# A minibinder against ribosomal protein uS5

## The starting design and how it sits

The starting design is a 63-residue minibinder that rests its second helix, a loop and a terminal strand against bacterial uS5, a protein of the small ribosomal subunit. All structures here are generated by a model, and every effect on binding is predicted from them rather than measured.

Target sequence: MAKHEIEERGDGLIEKMVAVNRVTKVVKGGRIMAFSALTVVGDGDGRIGMGKGKSKEVPVAVQKAMDQARRSMIKVPLKNGTIHHEVIGRHGATKVFMQPAKEGSGVKAGGPMRLVFDAMGIHNISAKVHGSTNPYNIVRATLDGLSKLHTPADIAAKRGLTVEDILGVNHG

Starting binder: DEEEQEELQRVIQALVRRYQERIRREEDKEARKALRQEMYREIEEIFLRFGGDNVIFDFEFRN

Predicted complex (target, then binder):
């Protein structure tokens, strides 16, 4: 029943550690240092998730974050290693604008966004961040934008049209 | 303080790149997991030694 899930952990998945932060934890007797880890996980083929974990120990914080990212993966429709259309994502004070790019253009994006795109298999894209540059907000805004992407088939279905109508392709 | 943060970033990124190469070459799955845990422990030790607050990464690991 769960045979392949145990043996397939990590296989075909791309795990990226986005950031590690020191955080102060208030306890009885004062303050102690703890760590927060931010991670993303993707399958290189449109699936992407993010996770955040906290612990007194970095290894534990990272593992918690990776586990969360694996549990929260979404599927994003892609076209030849890029997104189908422009999109804006938002989280808190952060706004991310993403645009499709031609084959060979590469990933033109800041570090946290680049890790997301690489993990999910986006090889060509342009993205800009406005507002807060906190890595957590950037990754959340990026996923928010990616979750809004539509394929031509999605658009055609909403409008009662064929995919050919949306793309402007005539078919005899 | 800015200088400490920049040094923290450089030291940890260099550490991670060395581990990434070791992990890439390691064919045993359990050994790769152990190397990642060792790396995370060393990252913690570097944080405890330096006064910086965060590190942003640009790499991937083989599972």
């Amino acid at each position: 029943m769960a045979k392949h899930e145990i043996e397939e952990r990590g296989d075909g998945l791309i795990e990226k550690m986005v950031a590690v932060n020191r955080v102060t934890k208030v306890v009885k007797g004062g303050r102690i240092m703890a760590f927060s880890a931010l991670t993303v996980v993707g399958d290189g083929d449109g699936r992407i998730g993010m996770g955040k974990g906290k612990s007194k120990e970095v290894p534990v914080a990272v593992q918690k974050a990776m586990d969360q990212a694996r549990r929260s993966m979404i599927k994003v429709p892609l076209k030849n290693g890029t997104i189908h259309h422009e999109v804006i994502g938002r989280h808190g004070a952060t706004k991310v604008f993403m645009q499709p790019a031609k084959e060979g253009s590469g990933v033109k994006a800041g570090g946290p966004m680049r890790l997301v795109f690489d993990a999910m298999g986006i090889h060509n894209i342009s993205a800009k961040v406005h507002g807060s540059t906190n890595p957590y907000n950037i990754v959340r805004a990026t996923l928010d934008g990616l979750s809004k992407l539509h394929t031509p088939a999605d658009i055609a279905a909403k409008r009662g049209l064929t995919v050919e109508d949306i793309l402007g392709v005539n078919h005899g | 303080d800015e200088e400490e943060q920049e040094e923290l970033q450089r030291v940890i990124q260099a550490l991670v790149r060395r581990y990434q190469e070791r992990i890439r070459r390691e064919e045993d799955k359990e050994a790769r997991k152990a190397l990642r845990q060792e790396m995370y422990r060393e990252i913690e030790e570097i944080f405890l030694r330096f006064g910086g607050d965060n590190v942003i990464f640009d790499f991937e690991f083989r599972n």

Along the binder's second helix, Y40 lies against target M17, P59 and V62, while E44 meets target F35 and hydrogen-bonds to the backbone of target V58. Binder F47 sits among target V20, R22 and F35. Binder R36 and R41 form salt bridges with target E15 and E57, respectively.

The backbone of the binder's loop hydrogen-bonds to target R22. Binder V55 and F57 then pair, backbone to backbone, with target V20 and V18, as neighboring strands do in a sheet.

Each candidate carries mutations in the binder and is compared with the reference, the best design so far, which is initially the starting design.

## The second helix and its flanks

The first candidate changes R to K at position 41, G to F at 51, G to Q at 52 and F to Q at 59. It is predicted to weaken binding greatly, and it has no reliable pose. Only R41 had a substantial contact, its salt bridge. The loop may need glycine's flexibility, but the mutations cannot be judged separately.

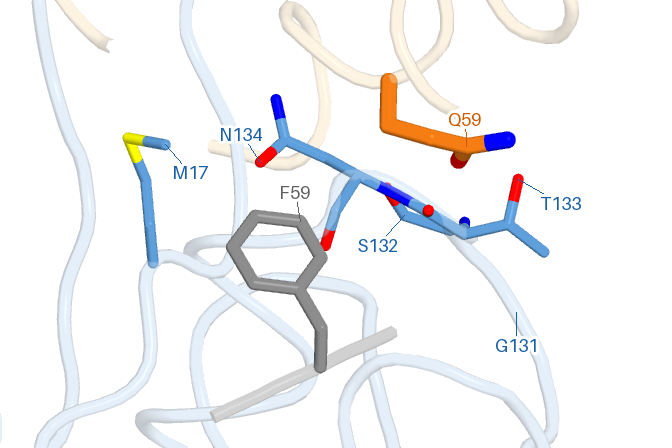
F to Q at position 59, overlaid on the reference pose near target M17 and T133, with the old side chain gray, the new one orange and target residues blue. The close-ups each come from a single predicted structure, whose polar contacts are dashed; some don't hold up in repeat predictions, and the text doesn't count them.

Changing F to A at position 47 and D to N at 58 gives a poorer predicted binder. Alanine keeps the backbone hydrogen bond to target R22 and still meets target F35, but no longer fills the space against target V20 and R22. The pose shifts, forming some new contacts while binder R36 and R41 lose their salt bridges. Position 58 is marginal either way, so the missing ring is the likelier cause.

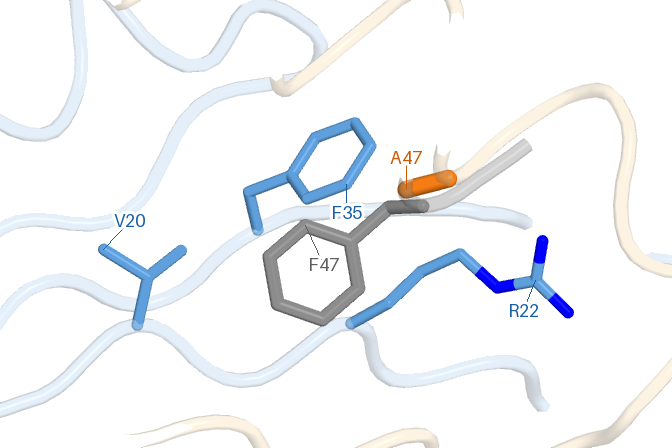
F to A at position 47, beside target V20, R22 and F35.

Next come E to R at position 44 and G to E at 52, computed to be strongly unfavorable. The binder cannot be placed with confidence. A long, positive arginine may fit badly where glutamate met target F35 and V58, though the loop also loses a glycine.

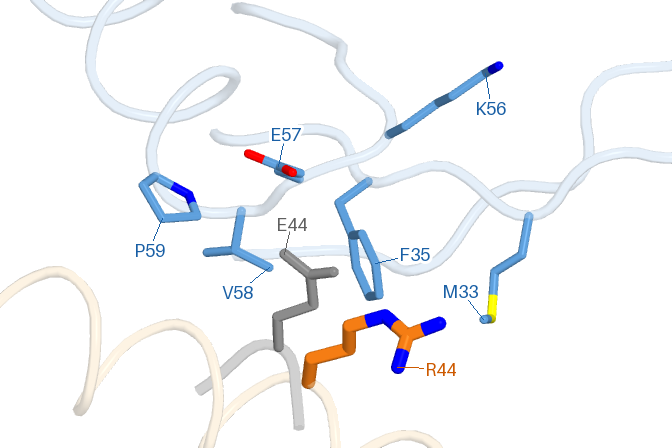
E to R at position 44, overlaid on the reference pose near target F35, E57 and V58.

With Q to N at position 37 and E to L at 60, predicted affinity is about the same. Position 37 still grazes target P59. Leucine gives up glutamate's salt bridge to target K16 and rests against target D118, and the bridges from binder R36 and R41 also disappear. These charge pairs therefore seem dispensable.

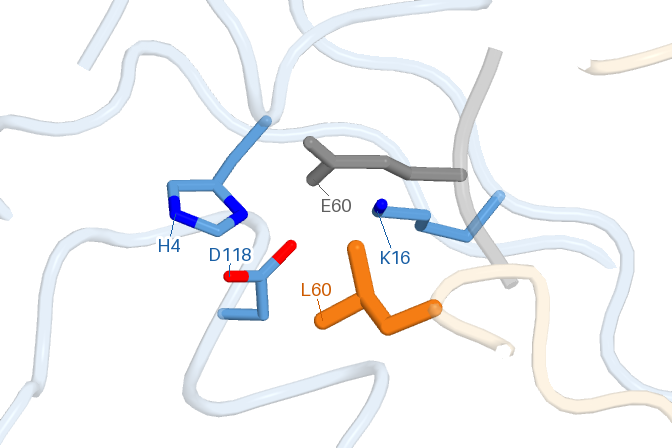
E to L at position 60, with the old binder overlaid on the new pose near target K16 and D118.

Mutating K to A at position 29 and M to F at 39 is computed to be neutral. A faint contact with target R9 goes, and the new ring settles against target M17. Binder R36 and R41 again lose their bridges, and the added packing brings no net benefit.

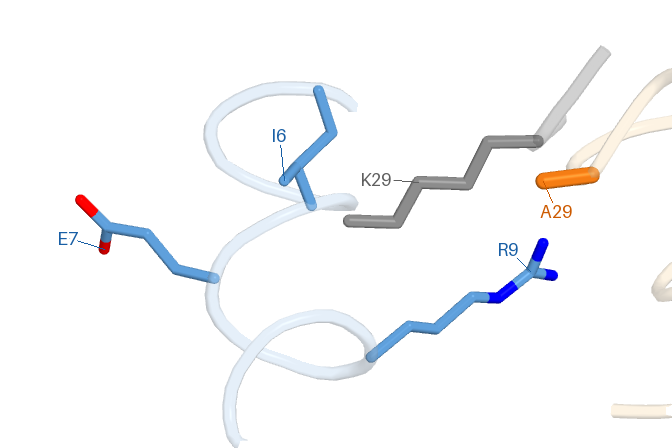
K to A at position 29, near target I6, E7 and R9.

Another candidate combines K to R at position 29, R to K at 36, D to E at 53 and I to V at 56. It roughly matches the reference in silico. Lysine drops the bridge to target E15, and the smaller valine loosens against target P135. Binder E53 retains the bond to target R22, which uses only backbone atoms.

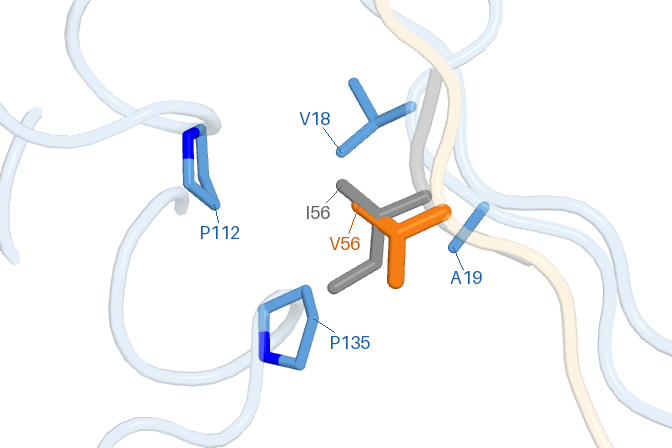
I to V at position 56, near target V18, A19 and P135.

Together, E to F at position 44 and F to D at 47 are expected to reduce affinity sharply. No dependable pose emerges. Plausibly, aspartate brings a charge, costly to strip of water, into the space by target V20 and F35, while the ring at 44 cannot replace glutamate's polar chemistry.

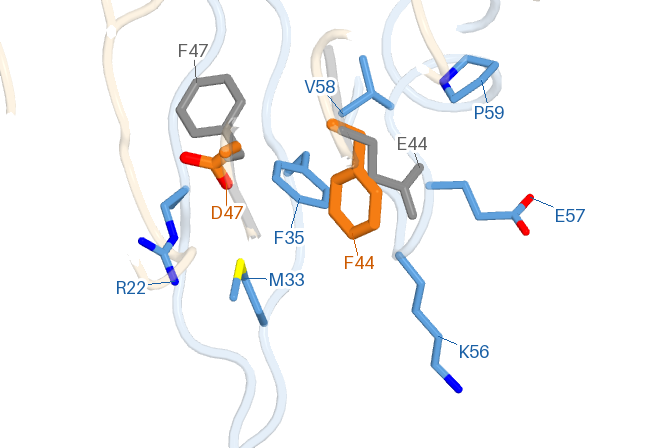
E to F at position 44 and F to D at 47, overlaid on the reference pose near target R22, F35 and V58.

## The strand edge and the patch around target V58

The candidate with N to M at position 54 and V to K at 55 underperforms in silico. Packing against target N21 and backbone pairing with target V20 are lost, and binder F50 and D53 release target R22. Valine favors an extended backbone, so its removal may help unsettle the junction of loop and strand.

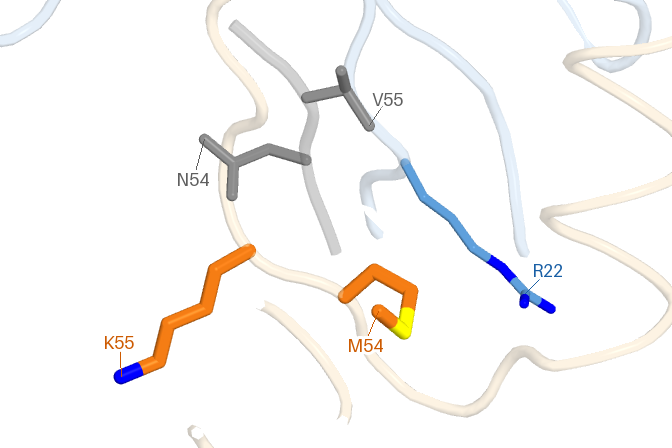
N to M at position 54 and V to K at 55, with the old binder overlaid on the new pose near target R22.

Changing K to R at position 29 and E to H at 44 is predicted to strengthen binding, and this candidate becomes the reference. Arginine now lies against target D11. Histidine preserves the contacts with target F35 and V58, including the hydrogen bond, and adds target E57. A polar ring probably suits that acidic neighbor better than another negative charge does, although either mutation could contribute.

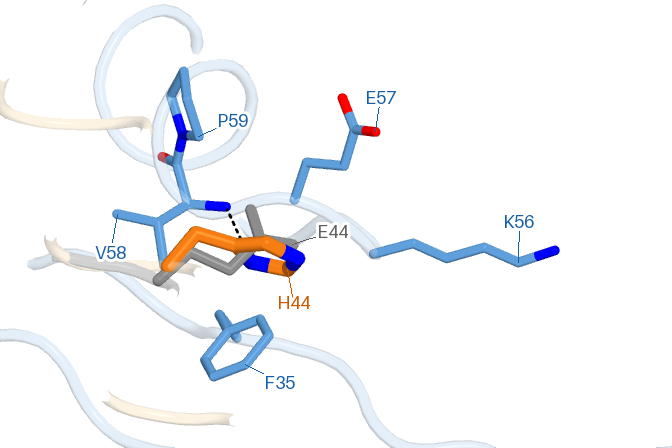
E to H at position 44, among target F35, E57 and V58.

On this new background, R to E at position 41, H to N at 44, L to E at 48 and G to P at 51 are computed to be unfavorable. Asparagine keeps the hydrogen bond to target V58 but loses target F35 and E57, suggesting that the bond alone is not enough. Binder E41 and N44 both lean on target P59. Positions 48 and 51 only brush the target, though proline could strain the loop.

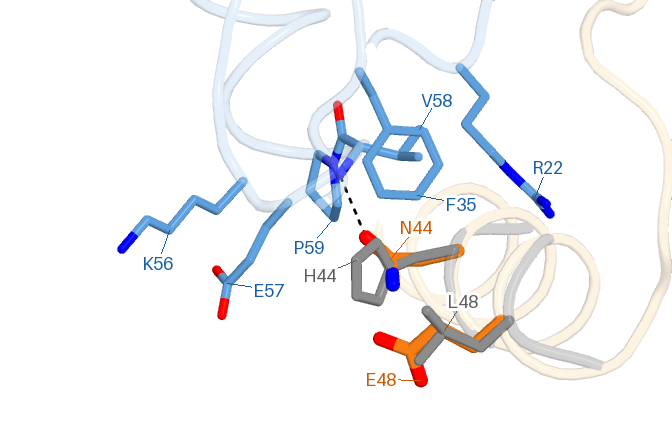
H to N at position 44 and L to E at 48, near target R22, F35 and V58.

The next set is R to K at position 41, D to L at 53, F to Q at 57 and E to D at 60, which is expected to reduce affinity. Glutamine abandons the target strand from M17 to V20 for target P135. Backbone pairing with target V18 and R22 goes, as does the bridge to target K16. Since that bridge was lost harmlessly before, disrupted strand pairing is the more convincing explanation.

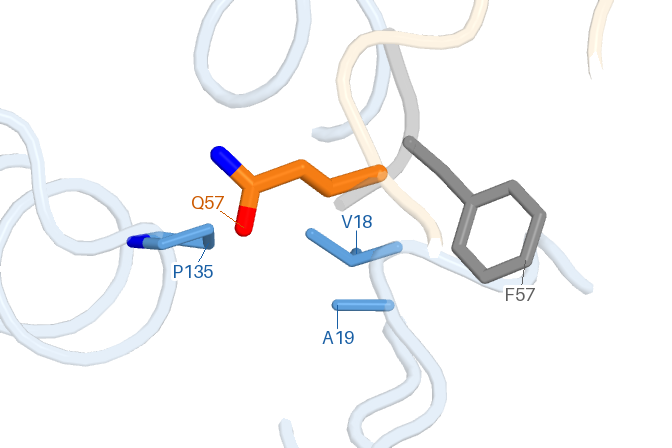
F to Q at position 57, with the old binder overlaid on the new pose near target V18, A19 and P135.

Mutating I to V at position 43 and F to E at 50 leaves predicted binding essentially unchanged. Valine draws back from target V58 at no evident cost. Position 50 bonds to target R22 through its backbone, which may explain why such a different side chain is tolerated.

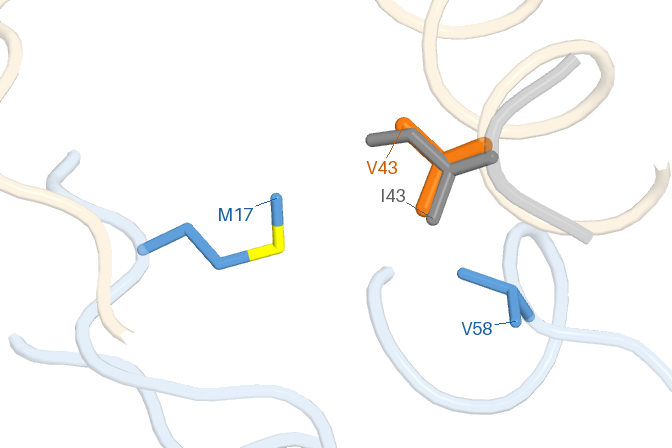
I to V at position 43, near target M17 and V58.

## The helix face over target M17, P59 and F35

A candidate carrying E to S at position 27, R to K at 36, Y to F at 40 and N to Q at 54 is a better predicted binder, and all four mutations are carried forward. Phenylalanine keeps tyrosine's hydrophobic partners and adds target V58. The longer glutamine hydrogen-bonds to target N21 and reaches target P135. Position 27 has no lasting target contact, and K36 loses the bridge to target E15.

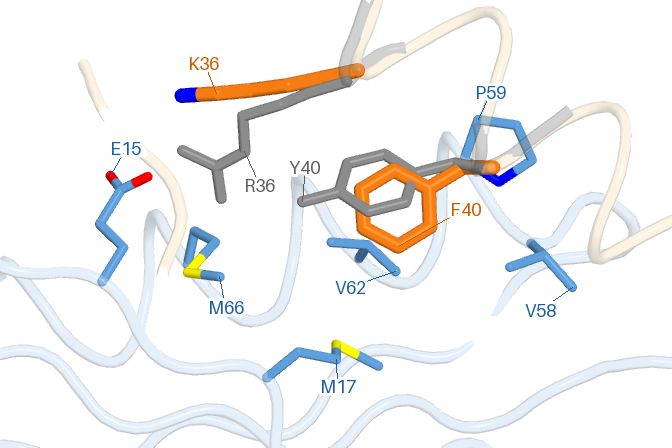
Y to F at position 40 and R to K at 36, near target E15, M17, P59 and V62.

Changing E to R at position 7 and F back to Y at 40 makes little difference in silico. Position 7 is away from the interface, and tyrosine gives up only target V58. Either ring appears adequate, which hints, without proving it, that Q54 mattered more in the preceding gain.

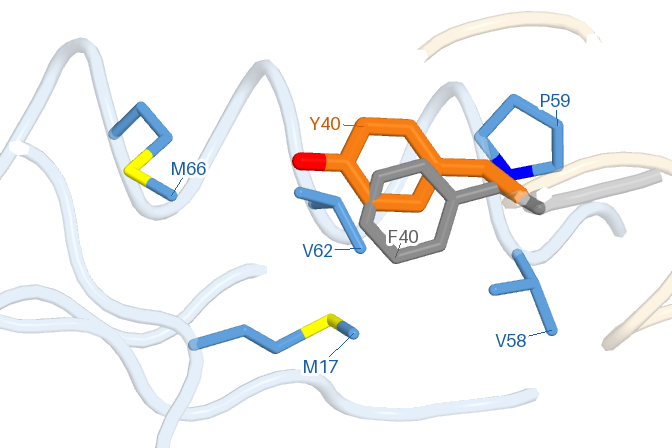
F to Y at position 40, beside target M17, V58, P59 and V62.

With F to P at position 47 and F to Y at 59, the design is a far poorer predicted binder, and its placement becomes uncertain. Proline removes the ring from target V20 and F35 and, lacking a backbone amide hydrogen, probably distorts the helix. The hydroxyl added at 59, which sat against target M17, may also matter.

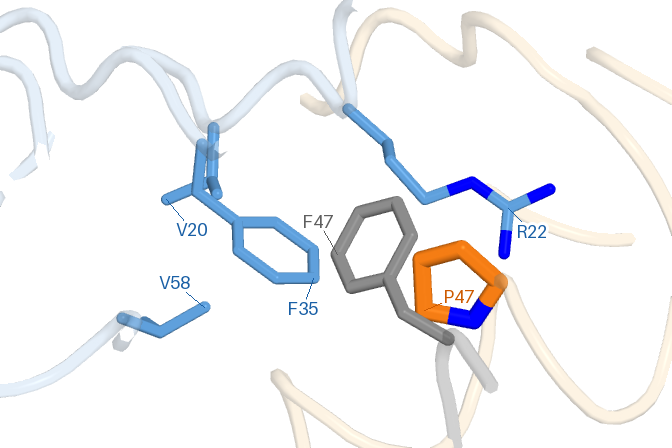
F to P at position 47, near target V20, R22 and F35.

Reverting H to E at position 44 alongside I to V at 56 is predicted to weaken binding. Both positions keep their partners, and only the bond from binder G52 to target R22 is lost, so the contacts explain little. Repulsion between glutamate and target E57 is a reasonable guess.

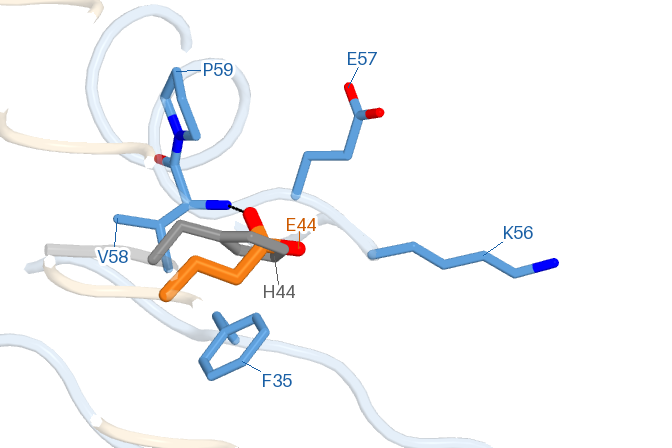
H to E at position 44, beside target F35, E57 and V58.

Combining R to D at position 29, H to F at 44, F to K at 47 and Q to W at 54 is computed to be highly unfavorable. There is no trustworthy pose to inspect. Possible causes include a charge in the hydrophobic site at 47 and the loss of hydrogen bonds to target V58 and N21.

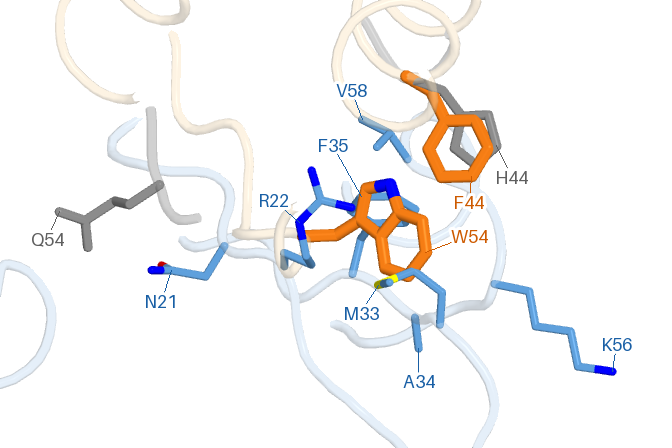
H to F at position 44 and Q to W at 54, overlaid on the reference pose near target N21, F35 and V58.

Pairing D to G at position 28 with H to E at 44 underperforms in silico. Glutamate loses histidine's contact with target E57, and a restored bridge from binder R41 to that residue does not compensate. Because position 28 stays off the target, this further suggests that histidine is preferred at 44.

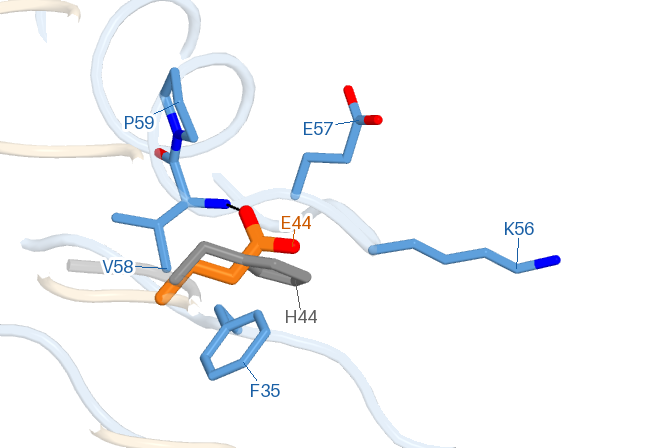
H to E at position 44, with target F35 and the stretch from K56 to P59.

## The helix rim and the terminal strand

Changing R to E at position 41 and F to I at 57 is expected to enhance affinity, making this candidate the reference. Position 41 stays against target P59. Isoleucine covers less of the target than phenylalanine did, but keeps target M17 and the backbone bond to target V18. Farther along, binder F59 and N63 gain backbone pairing with target M17 and L13, and binder R62 meets target I14. Beta-branched isoleucine may favor this longer pairing, although its effect is not separated from that of E41.

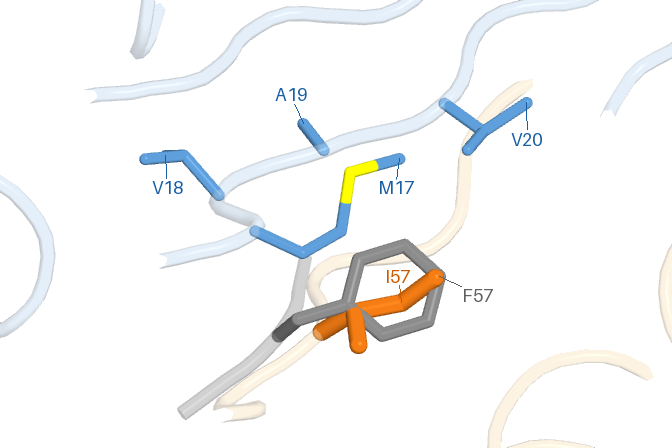
F to I at position 57, along target M17, V18, A19 and V20.

## The whole interface

That last candidate is the best overall, and a far better predicted binder than the starting design. It carries S27, R29, K36, F40, E41, H44, Q54 and I57, and its interface is modelled with confidence.

Final binder: DEEEQEELQRVIQALVRRYQERIRRESDREARKALKQEMFEEIHEIFLRFGGDQVIIDFEFRN

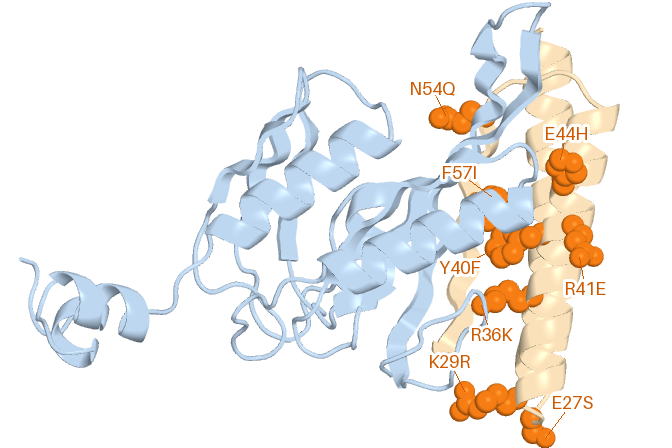
The final complex, with the target pale blue, the binder pale orange and the side chains that differ from the start as orange spheres.

The predictions favor a binder that combines helix packing with extended strand pairing. On the helix, they favor phenylalanine at 47 against target V20, R22 and F35, and histidine at 44, where it can both pack and hydrogen-bond. Either phenylalanine or tyrosine serves at 40, over target M17, P59 and V62.

Beyond the helix, they favor a loop whose backbone holds target R22, glutamine at 54 beside target N21, and beta-branched hydrophobic residues at 55 and 57, with pairing that continues to the binder's end. The salt bridges at the edges appear negotiable.

The predictions argue against small, charged or proline residues at 47, against arginine, phenylalanine, asparagine or a return to glutamate at 44, and against polar replacements at 55 and 57. Candidates that replace the loop glycines at 51 or 52 also fare worse. Since every candidate carries several mutations, each of these preferences is an inference from combined changes.